Sequence changes in a minibinder against HEAT-STRESS-ASSOCIATED 32

The target was the protein HEAT-STRESS-ASSOCIATED 32 from Solanaceae.

Target sequence: MATYRWKSFNDDGDRPDKPRRYGVTEMRGPHYSIFSRGLLEDVFESMGQFVDGLKFCGGSHTLMPKTYIKEVTDMAHKYNVYVNSGDWADQMLRQGPSAFKEYIEECKQLGFDTIELDVASLGLPEDTLLRYVRLIKSDGLRAKPQFSVKFNKSDIAFTGNRAFGAYVIPPPQTSEMVEDVDLLVRRAERCLEAGADMIMINADDLGRQADFLRSDMIAKIVGRLGLEKTMFEASDPKISEWFVKCYGPKVNLFVDHSQVMDLECLRGRNLGQDHSSLLGRSYFLL

Starting binder: MRVDYELTIDEAFELVFDLASELRDEYGKPELADEVEKIMWDNQKTDNPNELYDAILDYVEENL

Predicted structure:
């Protein structure tokens, strides 16, 4: 009988009880399908103690019955898992302030805990962003602005069409370089001052290949905003591993549900690297 | 600041947001700006956006 699996991870006391301030694992769950409730329940029963939050992605909750959403949020809360409505708030923002307020109230009634605002997608003016952060907080929810780090200079291929030749309007450029990182940090600092609970860093361009992670930009973000107040998207297990190796087990990550167990193991391995806490001990006896 | 045309609710929001920005940035009154925004958010289901906006203006005049 293997009762000594990762017991040093659970017994070391380095993982705080939920709700966690550090080492937050937010997962994209399998609940996108209306009929996936049973799978979600199996996930929570097997590894819910390692999950801090559940995120609805892609506006999927707008296609679900409200009773199903309530069942999902009730289930998550049973395991002390917060529920993030994801970036659908952006669609309500396009309909005006009153539609956004109604959306926030409905989210609260359905059991969502966190509202995420995709800053880059909407091109929100700073004053508007801060206003919505304040609104979310005043309604008793958590505010989680999302920023993107994009790479848009020499890595963008200039093939085919040109603006003055065959291309009337180029696609909008939302990827920027070092100046945009400074702007990202400034805006994120303003959001935290307005009461935001966490800054979500969408690293789609950063996270596609671990070999090409923009570590200098990430270090600047972490150094300016702090590890506690930043969460990074890790779409690939190698990216999760990179984050834990570089920043330790306390880094906050958003991952797919399929990565949750592997991520928890990664966090525990870095905790076990503290030689002062492990020297002279047998792992099979703890 | 007051207006003599009928406001939609979203037009009233824009006026109140402009007012709150002015209170915050020009008058150095961030707490009053927050109160103004909250009053607007809490009362957005009004049947009369003009009366709401006028009441907010009265509140600001009393608390500047």
């Amino acid at each position: 009988m293997a009762t000594y699996r990762w017991k040093s991870f659970n017994d070391d006391g380095d993982r705080p009880d939920k709700p966690r301030r550090y080492g937050v694992t937010e997962m994209r769950g399998p609940h996108y399908s209306i009929f996936s409730r049973g799978l979600l329940e199996d996930v929570f029963e097997s590894m819910g103690q390692f999950v801090d939050g559940l995120k609805f992605c892609g506006g999927s909750h707008t296609l679900m019955p409200k009773t199903y959403i309530k069942e999902v949020t009730d289930m998550a809360h049973k395991y002390n898992v917060y529920v993030n409505s994801g970036d659908w708030a952006d669609q309500m923002l396009r309909q005006g302030p009153s539609a956004f307020k109604e959306y926030i109230e409905e989210c609260k009634q359905l059991g969502f805990d966190t509202i995420e605002l995709d800053v880059a997608s909407l091109g929100l003016p700073e004053d508007t962003l801060l206003r919505y952060v304040r609104l979310i907080k005043s309604d008793g929810l958590r505010a989680k602005p999302q920023f993107s780090v994009k790479f848009n200079k020499s890595d963008i291929a200039f093939t085919g069409n040109r603006a003055f030749g065959a291309y009337v309007i180029p696609p909008p450029q939302t990827s920027e370089m070092v100046e945009d990182v400074d702007l990202l940090v400034r805006r994120a600092e303003r959001c935290l001052e307005a009461g935001a609970d966490m800054i979500m860093i969408n690293a789609d361009d950063l996270g596609r290949q671990a070999d090409f992670l923009r570590s200098d930009m990430i270090a600047k973000i972490v150094g300016r905003l702090g590890l506690e107040k930043t969460m990074f998207e890790a779409s690939d297990p190698k990216i999760s591993e990179w984050f834990v190796k570089c920043y330790g087990p306390k880094v906050n990550l958003f991952v797919d549900h399929s990565q949750v167990m592997d991520l928890e193991c990664l966090r525990g391995r870095n905790l076990g690297q503290d030689h002062s806490s492990l020297l002279g001990r047998s792992y099979f006896l703890l | 600041m007051r207006v003599d045309y009928e406001l939609t609710i979203d037009e009233a929001f824009e006026l109140v947001f402009d007012l709150a920005s002015e209170l915050r940035d020009e008058y150095g009154k961030p707490e009053l700006a927050d109160e103004v925004e909250k009053i607007m958010w809490d009362n957005q289901k009004t049947d009369n956006p003009n009366e709401l906006y006028d009441a907010i203006l009265d509140y600001v005049e009393e608390n500047l």

All structures and outcomes here came from a prediction model, without measurement, and real binding may differ.

1. The first trial made the change E37L in the binder's second helix. E37 had rested against the target's R131 and formed salt bridges with both R131 and R134. Computed binding went down sharply, and the model could no longer place the binder reliably. Leucine offers hydrocarbon surface but no charge, so the likely cost was leaving those arginines without their acidic partner.

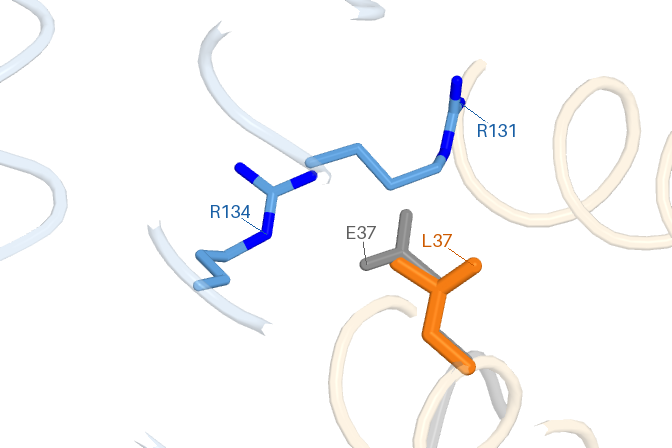
E37L beside the target's R131 and R134, with the old side chain in gray, the new one in orange and target residues in blue. These views use one predicted model apiece and draw its polar contacts as dashes; the text follows the consensus of the predictions, so the two can differ.

2. D25E lengthened an acidic side chain in the first helix, where D25 had sat near the like-charged D127 of the target. The modelled interface was essentially unchanged, and the parent sequence was retained. E25 still lay close to D127, so the extra methylene apparently did nothing to alter the proximity of the negative charges.

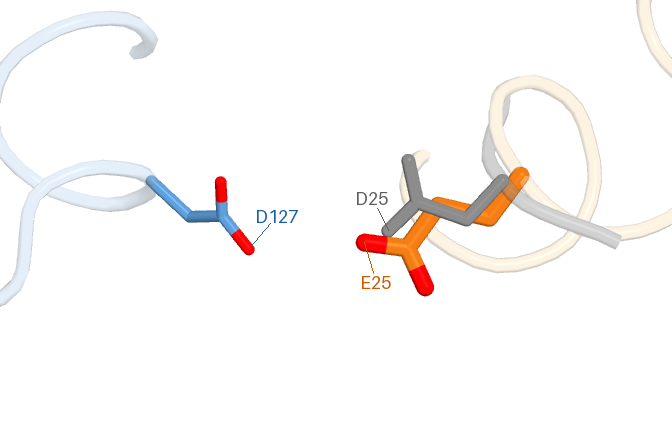
D25E shown with the target's D127.

3. R24Y and K45Y came together. R24, in the first helix, had been close to another positive charge, the target's R134, while K45, in a loop, had only grazed the target's E105. The pair was predicted to be damaging and was dropped. No dependable binding geometry emerged. Removing a positive charge near R134 might have been expected to help, so the contacts offered little explanation, and neither tyrosine could be blamed individually.

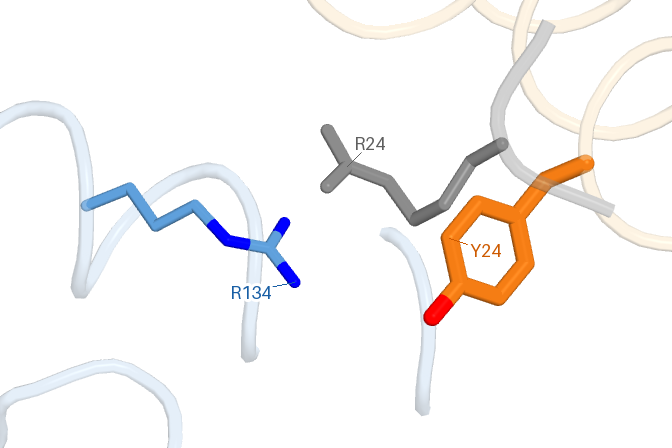
R24Y next to R134 of the target.

4. W41V replaced the large aromatic residue of the second helix with a small branched one. W41 had lain against the target's P97, K101, R131, Y132 and L135. The variant was inferior by the score, and its position on the target was uncertain. Valine probably could not span the surface that the indole ring had covered, which included both hydrophobic residues and the long stems of basic ones.

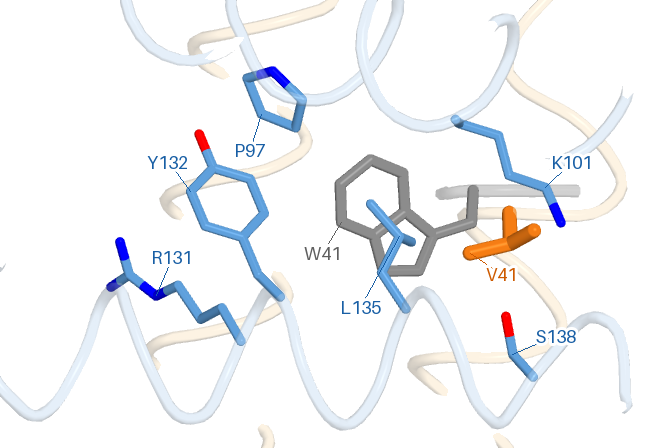
W41V among the target's P97, K101, R131, Y132, L135 and S138.

5. This trial combined E37Q with W41F, altering both the salt-bridge partner of the target's R131 and R134 and the ring that covered the patch around Y132 and L135. The modelled interaction got much weaker, with no well-defined complex. Glutamine keeps the length of glutamate but loses its charge, and phenylalanine stays aromatic but is smaller than tryptophan and lacks its NH. Either loss could have mattered, although the result agreed with the earlier single changes at these positions.

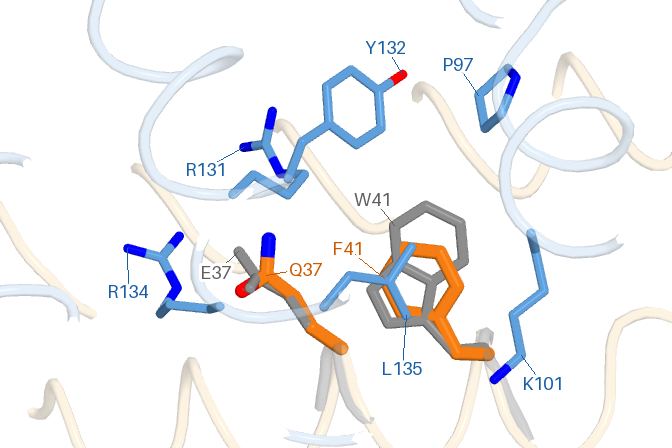
W41F and E37Q with target residues P97, K101, R131, Y132, R134 and L135.

6. F13Y and F17D changed neighbouring aromatic residues on the first helix. F13 had touched the target's P97 and S98, and F17 had touched P97 and R131. The modelled interface deteriorated severely, and the binder had no trustworthy placement. Aspartate at 17 was the more drastic substitution, exchanging a ring that lay against proline for a short, charged group. That was a plausible cause, but the added hydroxyl at 13 was not tested separately.

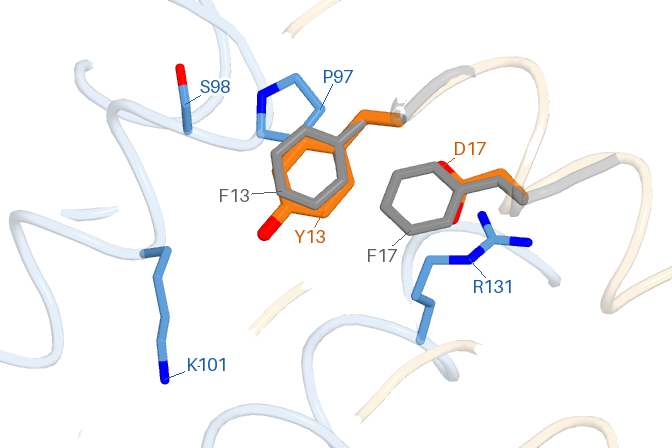
F17D and F13Y near the target's P97, S98, K101 and R131.

7. D10A was paired with F17W, also in the first helix. D10 had hydrogen-bonded to both the side chain and the backbone of the target's S98, and F17 had contacted P97 and R131. These changes were predicted to be highly damaging, and the model did not settle on a complex. Alanine cannot make the side-chain hydrogen bonds of aspartate, and tryptophan may have been too bulky for the space at 17. The two effects could not be separated.

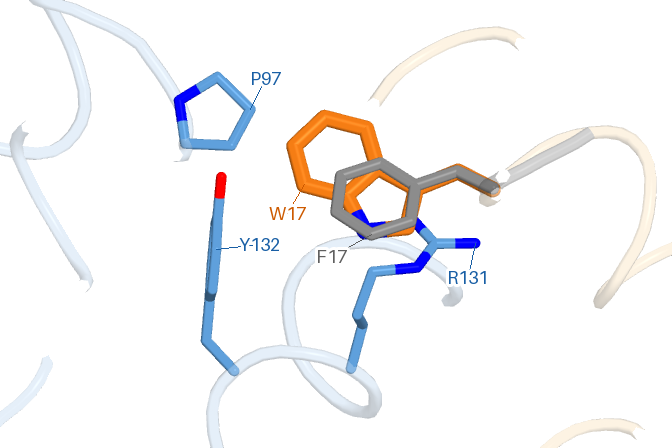
F17W with P97, R131 and Y132 of the target.

8. T8D and E37D were introduced together. T8, in a loop, had made no persistent contact with the target, whereas E37 had bridged to the target's R131 and R134. Computed binding went up greatly, and this variant became the parent sequence.

D37 kept its contact and salt bridge with R131 but no longer paired with R134, and D8 stayed clear of the target. Elsewhere, the binder's F17 gained contacts with Y132 and L135, and its K38 reached S138. W41 lost touch with P97, and Q44 lost a hydrogen bond to the backbone of S98. The shorter acid may have let the helices settle differently while preserving the pairing with R131. D8 could also have contributed indirectly, for example by stabilizing the start of the first helix, so the gain belonged to the pair.

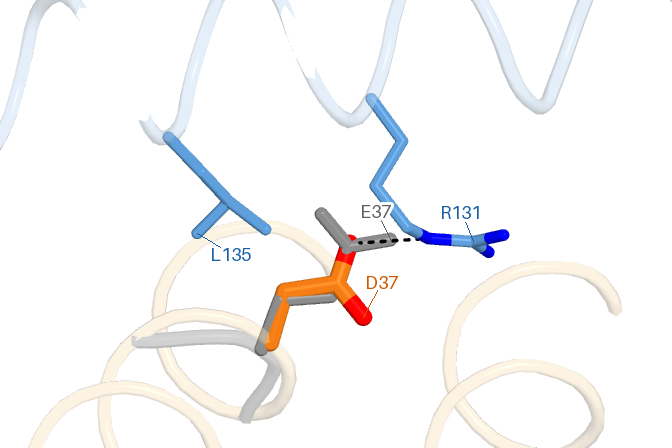
E37D alongside the target's R131 and L135.

9. A20L enlarged a residue in the first helix that had only brushed the target's R131. The modelled interaction became far weaker, and the binder's placement was unreliable. Position 20 lay between F17 and S21, both of which engaged R131, and leucine probably crowded this part of the interface. Light contact from an alanine did not necessarily mean there was room to fill.

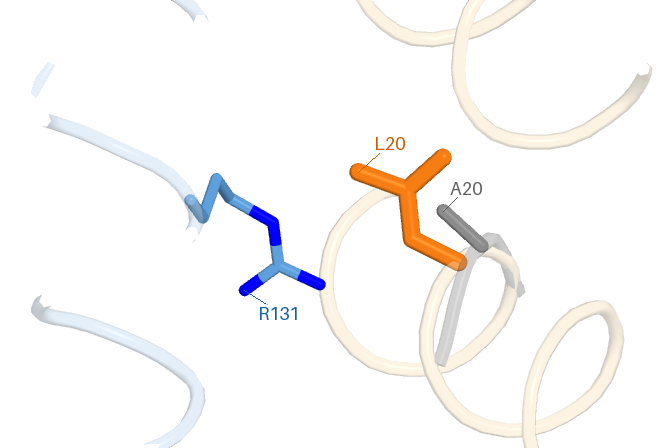
A20L beside R131 of the target.

10. The changes here were E26K and W41Q. E26, in the first helix, had no regular target contact. In the current parent sequence, W41 lay against the target's F100, K101, I104, Y132, L135 and D139, and it also hydrogen-bonded to D139. By the score the variant was far inferior, and no convincing complex was predicted. Glutamine can donate a hydrogen bond but cannot supply a broad, flat surface for these hydrophobic residues. Losing the indole was the likelier cause, consistent with W41V, though the charge reversal at 26 may have added to it.

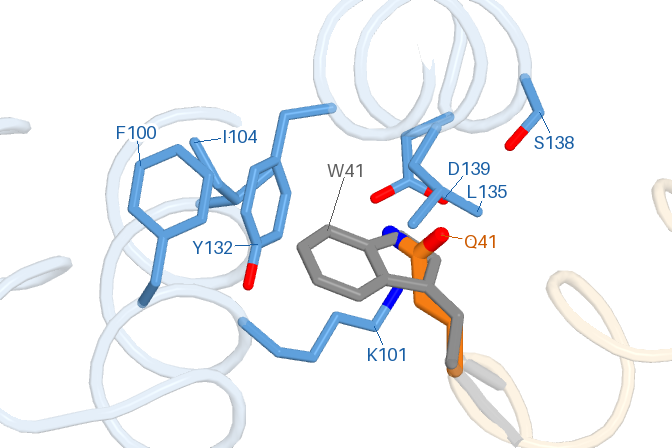
W41Q surrounded by the target's F100, K101, I104, Y132, L135, S138 and D139.

11. F13M was combined with D42N. F13 had rested on the target's P97 and S98, while D42, in the second helix, had formed a salt bridge with K101 and sat near the like-charged D139. Computed binding fell steeply, leaving the binding mode unresolved. Flexible methionine may have matched the proline less well than a ring did, and neutral asparagine would have given up the salt bridge along with any repulsion. Which mattered more remained unknown.

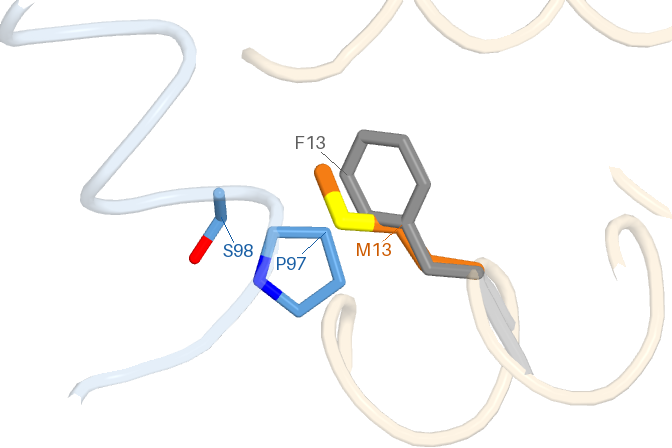
F13M with the target's P97 and S98.

12. R24E reversed the charge of the first-helix arginine that had been close to the target's R134. It was predicted to be very damaging, with no reliable position for the binder. Simple electrostatics would have suggested a new salt bridge, so the interface contacts did not explain this result. Both variants that replaced R24 fared worse, and the arginine may have served the binder's own structure or charge balance.

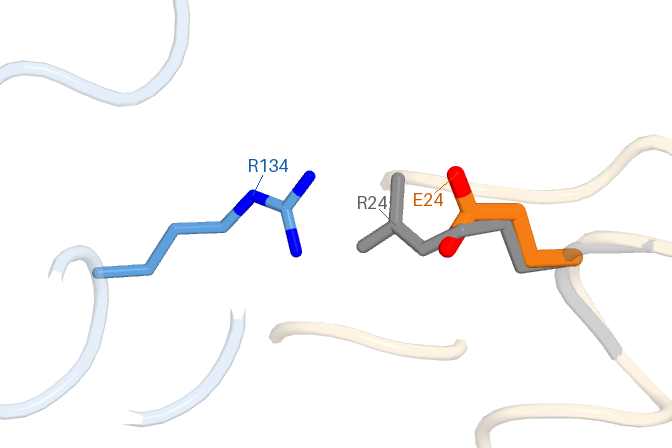
R24E near the target's R134.

13. Q44S shortened a residue in the loop after the second helix, where Q44 had lain against the target's S98 and K101. The modelled interface improved, and the change was carried into the parent sequence alongside T8D and E37D. S44 made only glancing contact with K101, so new contacts did not account for the gain. Glutamine had already lost its hydrogen bond to S98 in trial 8, and a smaller polar residue may have eased crowding or suited the loop better.

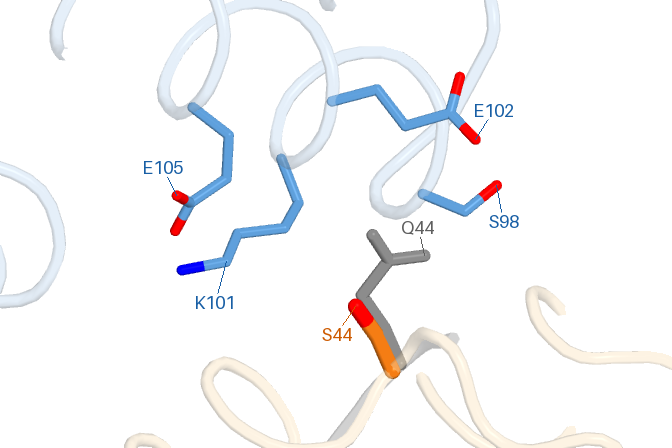
Q44S with target residues S98, K101, E102 and E105.

14. E14A and D37Q followed. E14, in the first helix, had no lasting target contact, and D37 had touched the target's R131 and formed a salt bridge with it. The modelled interaction weakened greatly. The binder adopted a different pose, in which Q37 contacted the target's Y247 and hydrogen-bonded to its backbone, while A14 grazed A219. Losing the charge pairing with R131 probably undermined the original site. E14A was not tested alone, but every variant with a neutral residue at 37 had fared much worse.

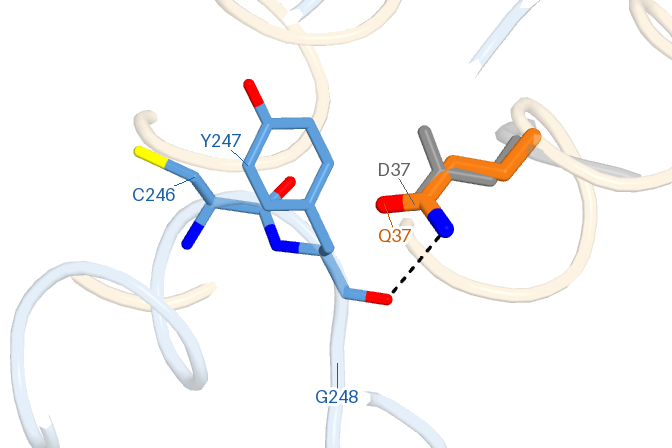
D37Q with the target's C246, Y247 and G248.

15. F13D came with A55Y. F13 had contacted the target's P97 and S98, and A55, in the third helix, had made no consistent contact. Computed binding went down, so the parent sequence was kept. D13 still touched P97 but no longer S98, and Y55 did not engage the target. The binder's F17 gained a contact with D127 but lost those with P97 and L135, as well as a backbone hydrogen bond with R131. The ring at 13 may have helped hold its neighbour in place, although an indirect effect of Y55 could not be excluded.

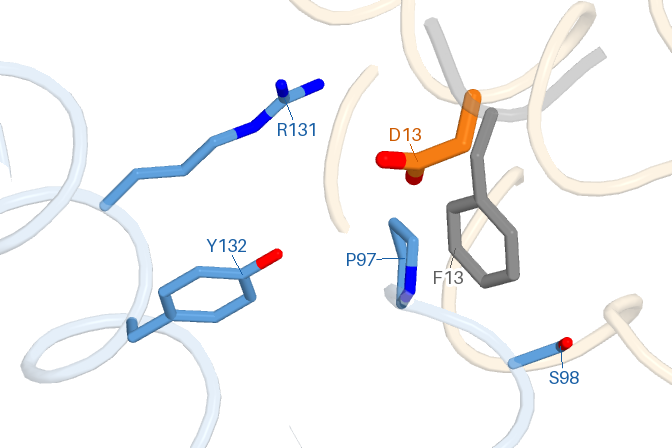
F13D beside the target's P97, S98, R131 and Y132.

The best design overall came from trial 13 and carried T8D, E37D and Q44S. It was far superior to the starting binder by the score, and its interface was predicted with confidence.

Final binder: MRVDYELDIDEAFELVFDLASELRDEYGKPELADEVDKIMWDNSKTDNPNELYDAILDYVEENL

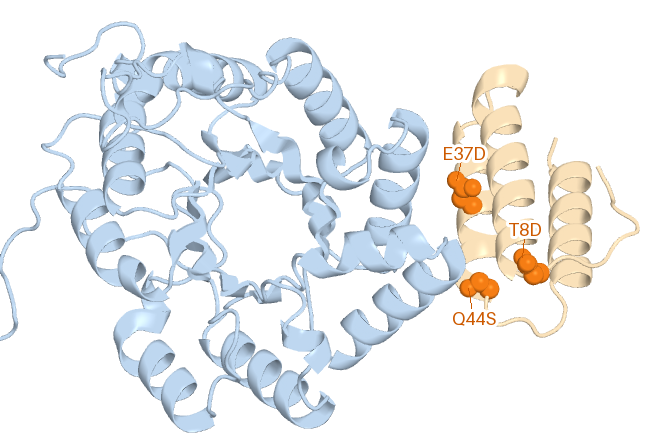
The final complex, with the target in pale blue, the binder in pale orange and the side chains that differ from the start as orange spheres.

Against this largely helical site, the predictions favored an aromatic centre bordered by polar contacts. The binder's W41 covered the target's F100, K101, I104, Y132 and L135 and hydrogen-bonded to D139. Phenylalanines at 13 and 17 shared the target's P97, with F17 extending to R131, Y132 and L135, although these positions were only altered in paired changes. An acid at binder position 37 was favored opposite R131, with aspartate in the best design. At the margins, the binder's D10, S21 and K38 hydrogen-bonded to the target's S98, R131 and S138, respectively.

The predictions also favored small side chains at 20 and 44, alanine and serine, and accepted either acid at 25. They argued against neutralizing position 37, shrinking W41, enlarging A20 or replacing R24, even though that arginine sat beside a like charge on the target.